# Antibody variants against a mycobacterial acyl carrier protein

The target is the meromycolate extension acyl carrier protein from Mycolicibacterium aurum.

Target sequence: MAASQQEIIAGLAEIIEEVTGIEPSEVTPEKSFVDDLDIDSLSMVEIAVQTEDKYGVKIPDEDLAGLRTVGDVVAYIQKLEEENPEAAAALREKFAE

Starting antibody Fv, with VH and VL each numbered sequentially: VH: QVQLVQSGAEVKKPGASVKVSCKASGYTFTDYAMHWVRQAPGQGLEWIGYINRLTGYPYYNQKFKNRVTMTRDTSTSTAYMELSRLRSEDTAVYYCAREAPLDEIWPIALDIWGQGTTLTVSS VL: DIQMTQSPSSLSASVGDRVTITCKASQSVSDNGNNGLNWYQQKPGKAPKLLIYAASTLQSGVPSRFSGSGSGTDFTLTISPVQAEDFATYYCQQGDSFPPTFGAGTKLELK

A model of the two together, with the target as the first chain:
């Protein structure tokens, strides 16, 4: 039971807003973190950590460097949740409390 | 031998669409991102967009984003670029090009290029 | 978008000459000490060929007579000595920021 694309975008937009102040409406799949949203590398690390926690996933550093857009992160999370749906579902239940 | 082989020349009328293919061989297709670059006659090079190697997700130059679709088929090691609502200024040679290996601090560089696909858009 | 300005737009040289081509970015293309500047060679009717990446690193198989230097906004490509096969158009390209952008090119012609 993987999260939908829209659920992941919304969750990521919330994280990005908390870390950077960027409005959720600006966070769309086609946006690059650095060039379109002007997010620096330190903020990207913090966003990655919070994203990992929220979705119960691990993003290796070498893969993180290749995730350049919001859509990349969304697709990557969906792929990881499909590979381990029980862990992801359990984590979503915890955060819904 | 590493190579990118593109589909043949196209002649189109304004308002039509074109889909160009780029078949990779000699390397693991999903280990490298694929870019598309065009060159109008007698002009320089213009980047159109790319497909991320990890996700298959595209990112487009804003100039084209409402008219371009990039996809890939990993089972055939083939990338595709479709450009719609063609105009005469879309007349160009279209190249696919492989991105050199990436890390966070390494710039985008294009190490292997296809032979190019000539698109002519005329009434 | 980052504009890349190449100069000169064309130049003539003889075999054996030393040639320098410059490229200027409208803003820095260097990040954490890495230079997001690449050089390509293109001959008529052919695809571009990567020569130099990261401002100064030669691509595999490229002769050592090609060299690159620079950082920030100002970069150079040097060919010394020029050989007969080097007459072509040369492009710089920044890959630091989306969209990657190219200079307008420098045509190197036989004198």
């Amino acid at each position: 039971m993987a999260a939908s694309q829209q659920e992941i975008i919304a969750g990521l937009a919330e994280i990005i807003e908390e870390v950077t102040g960027i409005e959720p409406s600006e966070v769309t799949p086609e946006k690059s973190f650095v060039d379109d949203l002007d997010i620096d590398s330190l903020s990207m690390v913090e966003i990655a950590v919070q994203t990992e926690d929220k979705y119960g996933v691990k993003i290796p550093d070498e893969d993180l460097a290749g995730l350049r857009t919001v859509g990349d992160v969304v697709a990557y999370i969906q792929k990881l949740e499909e590979e381990n749906p029980e862990a992801a579902a359990a984590l979503r239940e915890k955060f819904a409390e | 031998q590493v190579q990118l082989v593109q589909s043949g020349a196209e002649v189109k009328k304004p308002g039509a669409s074109v889909k160009v293919s780029c078949k990779a061989s000699g390397y693991t297709f999903t280990d490298y991102a694929m870019h598309w670059v065009r060159q109008a006659p007698g002009q320089g090079l213009e980047w159109i967009g790319y497909i991320n190697r990890l996700t298959g997700y595209p990112y487009y130059n804003q100039k084209f984003k409402n008219r371009v679709t990039m996809t890939r088929d990993t089972s055939t090691s083939t990338a595709y670029m479709e450009l719609s609502r063609l105009r005469s200024e879309d007349t160009a040679v279209y190249y696919c090009a492989r991105e050199a290996p990436l890390d966070e601090i390494w710039p985008i560089a294009l190490d292997i290029w296809g032979q190019g696909t000539t698109l002519t858009v005329s009434s | 978008d980052i504009q890349m300005t190449q100069s000169p737009s064309s130049l003539s040289a003889s075999v054996g000459d030393r040639v320098t081509i410059t490229c200027k970015a409208s803003q820095s293309v260097s990040d954490n000490g890495n230079n997001g500047l690449n050089w390509y060679q293109q001959k008529p009717g052919k695809a571009p060929k990567l020569l130099i990446y990261a401002a100064s690193t030669l691509q595999s198989g490229v002769p050592s007579r090609f060299s690159g230097s620079g950082s920030g906004t100002d970069f150079t490509l040097t060919i010394s000595p020029v050989q007969a096969e080097d007459f072509a158009t040369y492009y710089c390209q920044q890959g630091d920021s989306f969209p990657p952008t190219f200079g307008a090119g420098t045509k190197l012609e036989l004198k």

Every structure and outcome here is a model's prediction about binding, computed rather than measured.

1. The first mutant, VH T55M, ranks worse than the starting design, which remains the incumbent. In CDR-H2, T55 hydrogen-bonds to target D72 and rests against both D72 and A75. Methionine is longer and has no hydroxyl, so it may fit poorly against this helix, though the model cannot place the mutant reliably enough to confirm that.

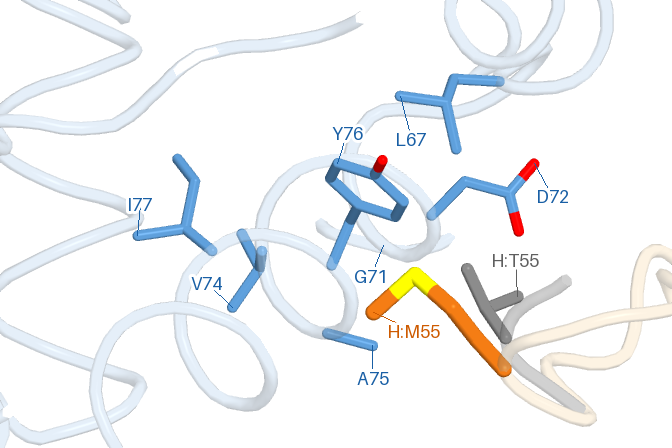
VH T55M laid onto the starting design's pose near target G71, D72 and A75, with the old side chain gray, the new one orange and target residues blue. These views use one predicted model apiece and draw its polar contacts as dashes; the discussion ignores those that don't recur across predictions.

2. VH E104V, in CDR-H3, is predicted to diminish binding. The glutamate has no stable contact with the target, and the valine mutant yields no trustworthy complex, so the contacts leave this result unexplained.

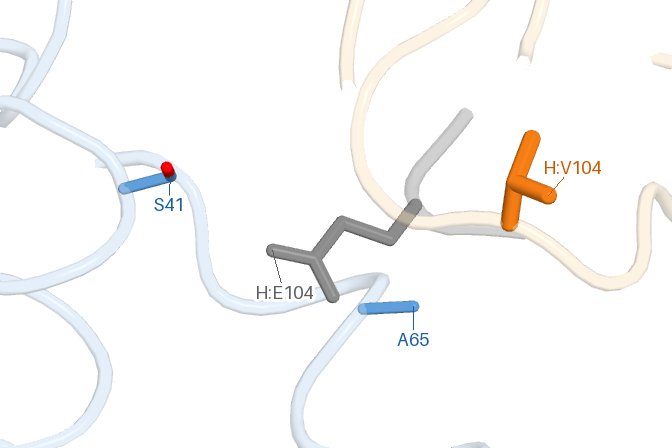
VH E104V, with target S41 and A65.

3. With VL F98Y, the modelled interaction gets weaker. F98 in CDR-L3 lies against target S32, D35 and R68, and its backbone hydrogen-bonds to D35. Tyrosine adds only a hydroxyl, yet the binding geometry becomes uncertain. Perhaps the site lacks room or a partner for that extra polar group.

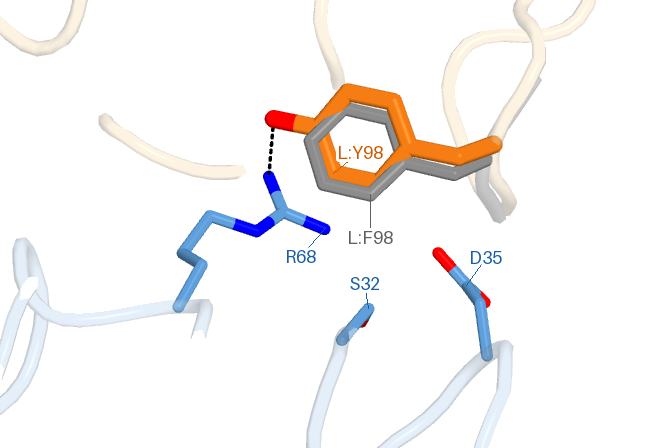
VL F98Y beside target S32, D35 and R68.

4. VL F98L, at the same position, is predicted to be harmful. Leucine keeps the hydrophobic character but replaces the flat ring with a branched chain, and the model again finds no convincing arrangement. Together, the two substitutions suggest that phenylalanine's particular shape suits the surface around target D35 and R68.

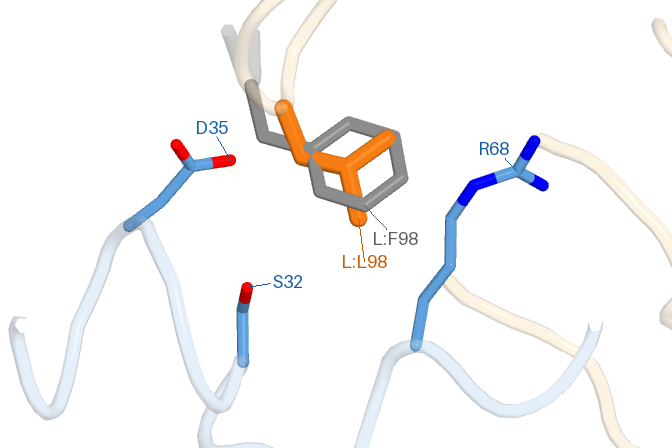
VL F98L beside target S32, D35 and R68.

5. VH D103W makes the antibody less likely to bind, by the model. This CDR-H3 aspartate only grazes target A65, so there is little direct contact to lose. A bulky tryptophan could crowd or reshape the loop, but without a dependable structure of the mutant, that is a guess.

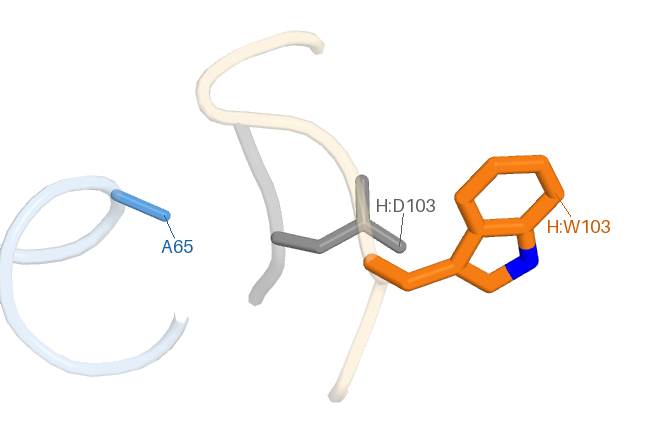
VH D103W, with target A65.

6. The VH P107I mutant ranks worse. P107 makes no persistent target contact, and with isoleucine the antibody's placement is unresolved. Since proline restricts the backbone, its role may be to hold CDR-H3 in a useful shape.

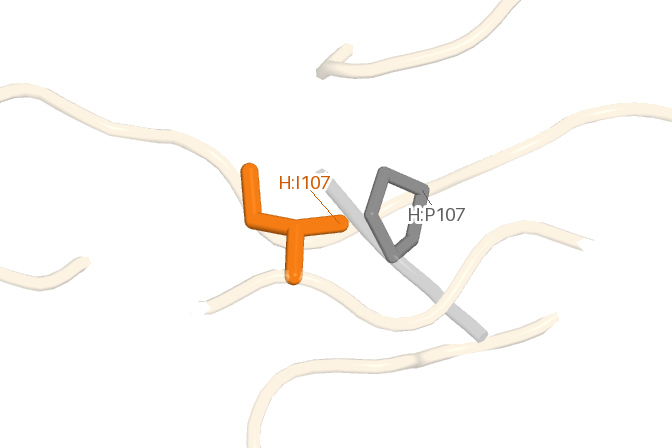
VH P107I, with no target residue close enough to be drawn.

7. Together, VH N52E and VH L102V are predicted to diminish binding. N52 in CDR-H2 hydrogen-bonds to target D72 and to the backbone of G66, while L102 in CDR-H3 just brushes target R68. Putting a glutamate beside D72 plausibly trades a hydrogen bond for charge repulsion. However, the mutant has no reliable pose, and neither substitution is tested alone. The starting design is still the incumbent.

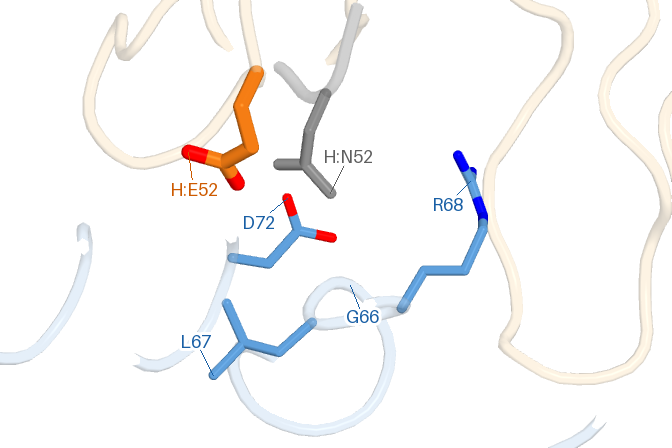
VH N52E among target G66, L67, R68 and D72.

8. VH Y57L ranks far better and becomes the incumbent. The CDR-H2 tyrosine leans on target P29 and G71, whereas the smaller leucine only skims G71, D72 and A75. Elsewhere, VH L54 gains contact with target Y76 and a backbone hydrogen bond to K79, and VH I105 meets target S41. In exchange, VH T55 loses its hydrogen bond to target D72, VH N52 no longer presses against that residue, and VH Y59 parts from target S32. A reasonable inference is that removing the large ring lets the antibody settle into a better overall fit.

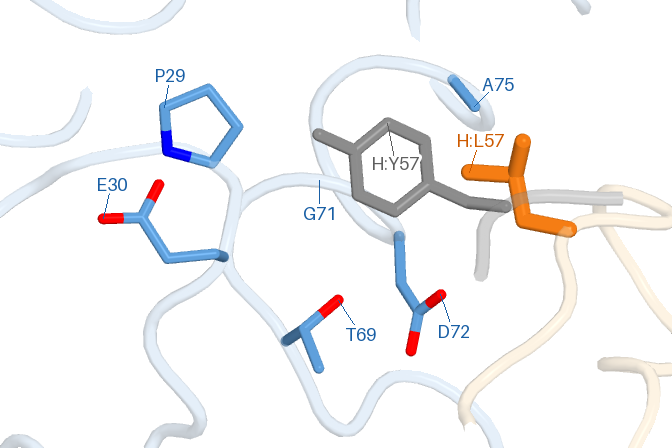
VH Y57L, with target P29, G71, D72 and A75.

9. Added to that design, VH E104I is predicted to boost binding and is carried forward. Both side chains make only glancing contact with target A65, but a hydrogen bond appears between VH Y50 and target R68. Shedding a negative charge near an acidic target could help. Yet valine removes the same charge in mutant 2 and ranks worse, so charge alone is not the explanation. The difference may lie in isoleucine's size or in the VH L57 background.

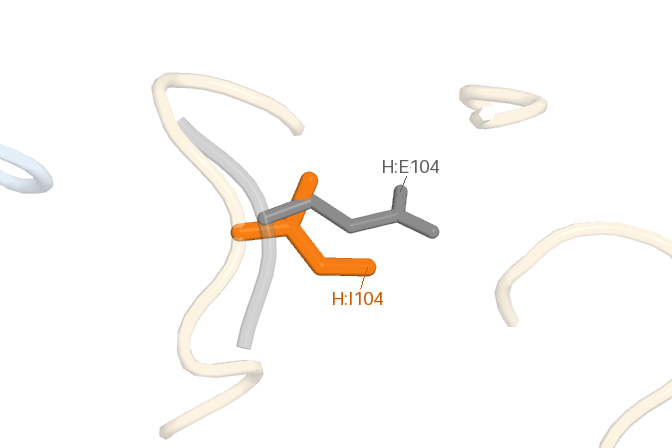
VH E104I, with no target residue near enough to appear.

10. The modelled interaction weakens with VL S97T. Serine at this CDR-L3 position hydrogen-bonds to target D35, while threonine hardly reaches it, and the bond from VH Y50 to target R68 also disappears. Threonine still has a hydroxyl, but its added methyl may keep that group from pointing at the aspartate.

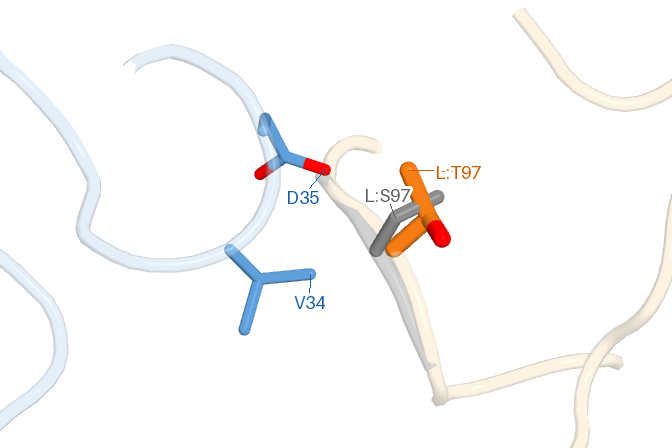
VL S97T next to target V34 and D35.

11. Pairing VH W106Y with VL F98L gives a mutant that ranks worse. W106 in CDR-H3 nestles among target F33, V34, I39, D40, S41, M44 and R68, with hydrogen bonds to A65, L67 and R68 that involve backbone atoms. Tyrosine keeps only the contacts with S41 and M44. VL L98 still meets target R68 but lacks the backbone bond to D35, and the bonds from VL S97 to D35 and VH Y50 to R68 go too. The smaller ring probably underfills the tryptophan's site, though VL F98L, unfavorable alone in mutant 4, may share the blame.

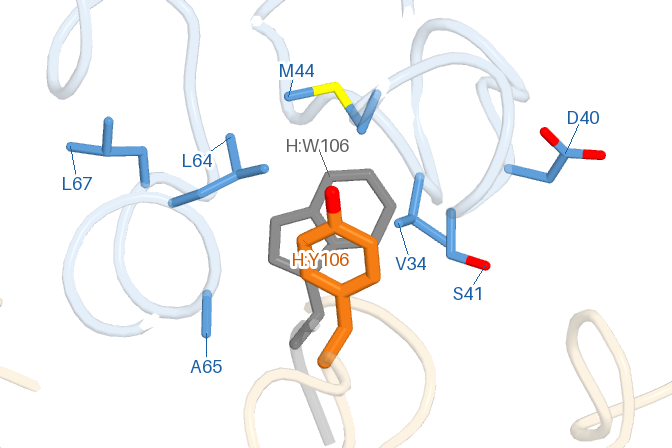
VH W106Y, with target V34, D40, S41, M44 and L67.

12. With VH L54E and VH L57Y, the antibody is far less likely to bind, by the model. In the incumbent, L54 sits against target D63, G66, L67 and Y76, and L57 against target A75. The mutant cannot be positioned with confidence. It restores the tyrosine whose removal helps so much in mutant 8, and it puts a negative charge where leucine lies beside target D63. Either change could hurt, and their effects cannot be separated here.

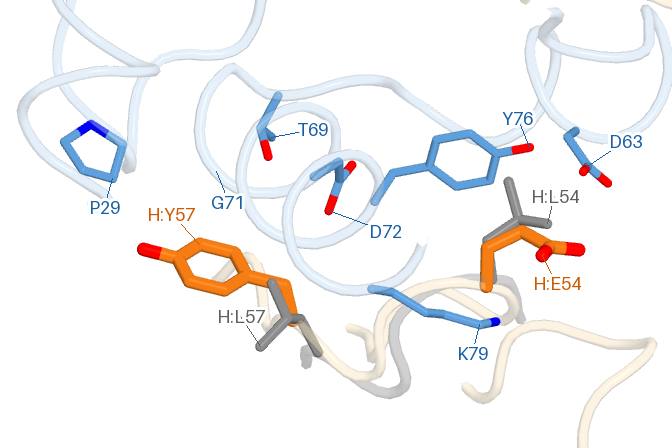
VH L54E and VH L57Y, with target P29, D63, G71, Y76 and K79.

13. The combination of VH A100L and VL D96L is predicted to be helpful, and both enter the incumbent. VH position 100, in CDR-H3, has no lasting target contact before or after, and VL position 96, in CDR-L3, stays at the fringe of target V34. The contacts do not explain the gain. In fact, VH Y50 loses its bond to target R68, VH L54 its contact with G66, and VH W106 its backbone bond to A65. Better packing within the antibody or less negative charge might contribute, but neither substitution can take the credit alone.

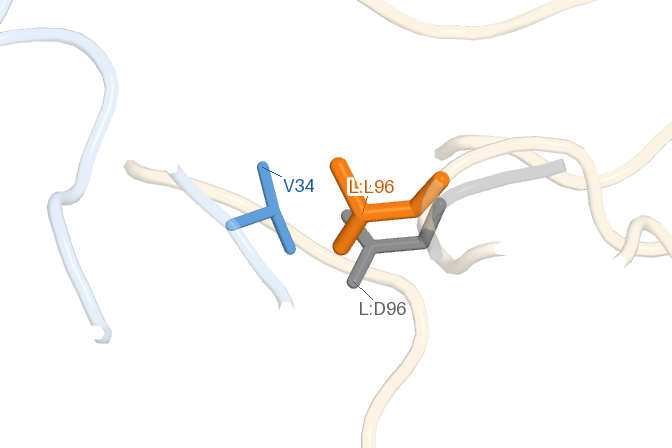
VL D96L near target V34.

14. VH L54H ranks worse than the new incumbent. Histidine keeps the contacts with target D63 and Y76 and the backbone bond to K79, and adds a hydrogen bond to the backbone of D63. But it gives up target L67, while VH R53 loses its salt bridge to D63 and VH T55 its contact with D72. The new polar bond apparently cannot make up for the lost hydrophobic fit and the disturbed neighbors.

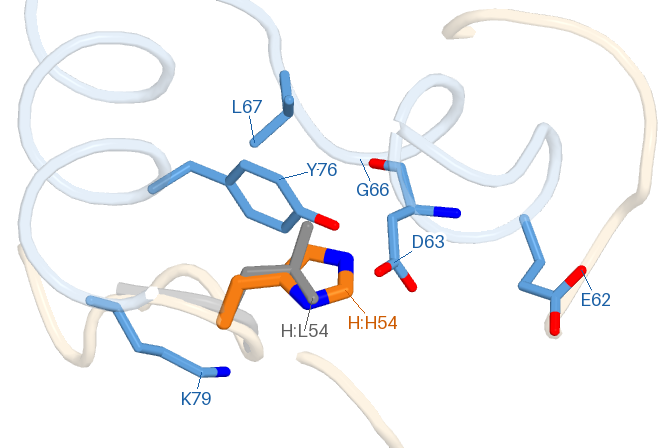
VH L54H among target D63, L67, Y76 and K79.

15. When VH Y50E joins VH I108S, the modelled interaction gets far weaker. Y50 in CDR-H2 lightly touches target G66, R68 and D72, whereas glutamate makes no consistent contact, even with the positively charged R68. I108 in CDR-H3 lies along that arginine, which the shorter serine scarcely reaches. VH L54 regains target G66, but VH W106 loses I39 and D40. The two larger side chains may brace the region around R68 and help seat the tryptophan, although their separate shares are unknown.

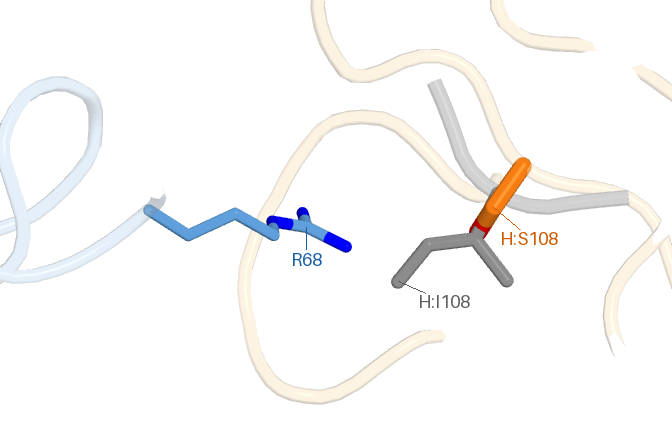
VH I108S beside target R68.

The best design overall is mutant 13, which carries VH Y57L, VH A100L, VH E104I and VL D96L. It ranks far better than the start, and its interface is predicted with confidence.

Final sequence: VH: QVQLVQSGAEVKKPGASVKVSCKASGYTFTDYAMHWVRQAPGQGLEWIGYINRLTGLPYYNQKFKNRVTMTRDTSTSTAYMELSRLRSEDTAVYYCARELPLDIIWPIALDIWGQGTTLTVSS VL: DIQMTQSPSSLSASVGDRVTITCKASQSVSDNGNNGLNWYQQKPGKAPKLLIYAASTLQSGVPSRFSGSGSGTDFTLTISPVQAEDFATYYCQQGLSFPPTFGAGTKLELK

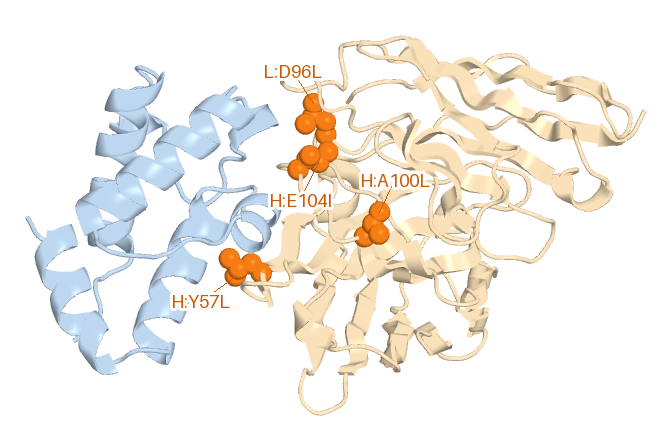
The whole final complex, with the target pale blue, the antibody pale orange and the side chains that differ from the start as orange spheres.

The predictions favor a binder built around tryptophan at VH 106, reaching the target's hydrophobic F33, V34, I39 and M44, with VH I105 alongside on S41, L64 and A65. Target R68 takes a salt bridge from VH E99 and nonpolar support from VH I108 and VL F98. Small polar side chains serve the nearby acidic surface: VL S97 bonds to target D35, VL N32 to D40 and S41, and VL D31 to S41.

In CDR-H2, the favored pattern is asparagine at VH 52 for target G66 and D72, arginine at VH 53 for D63, and leucine at VH 54 against L67 and Y76. Compact threonine and leucine at VH 55 and 57 suit the helix around target A75. The model also prefers isoleucine at VH 104 in this background, and leucines at VH 100 and VL 96 as a pair, despite their scant target contact.

The predictions argue against tyrosine at VH 57, methionine at VH 55, tryptophan at VH 103 and isoleucine in place of VH P107. Mutants that bring glutamate into CDR-H2 or shrink VH W106 or I108 also rank worse, though each carries a second substitution. At VL 97 and 98, even conservative changes are predicted to weaken binding.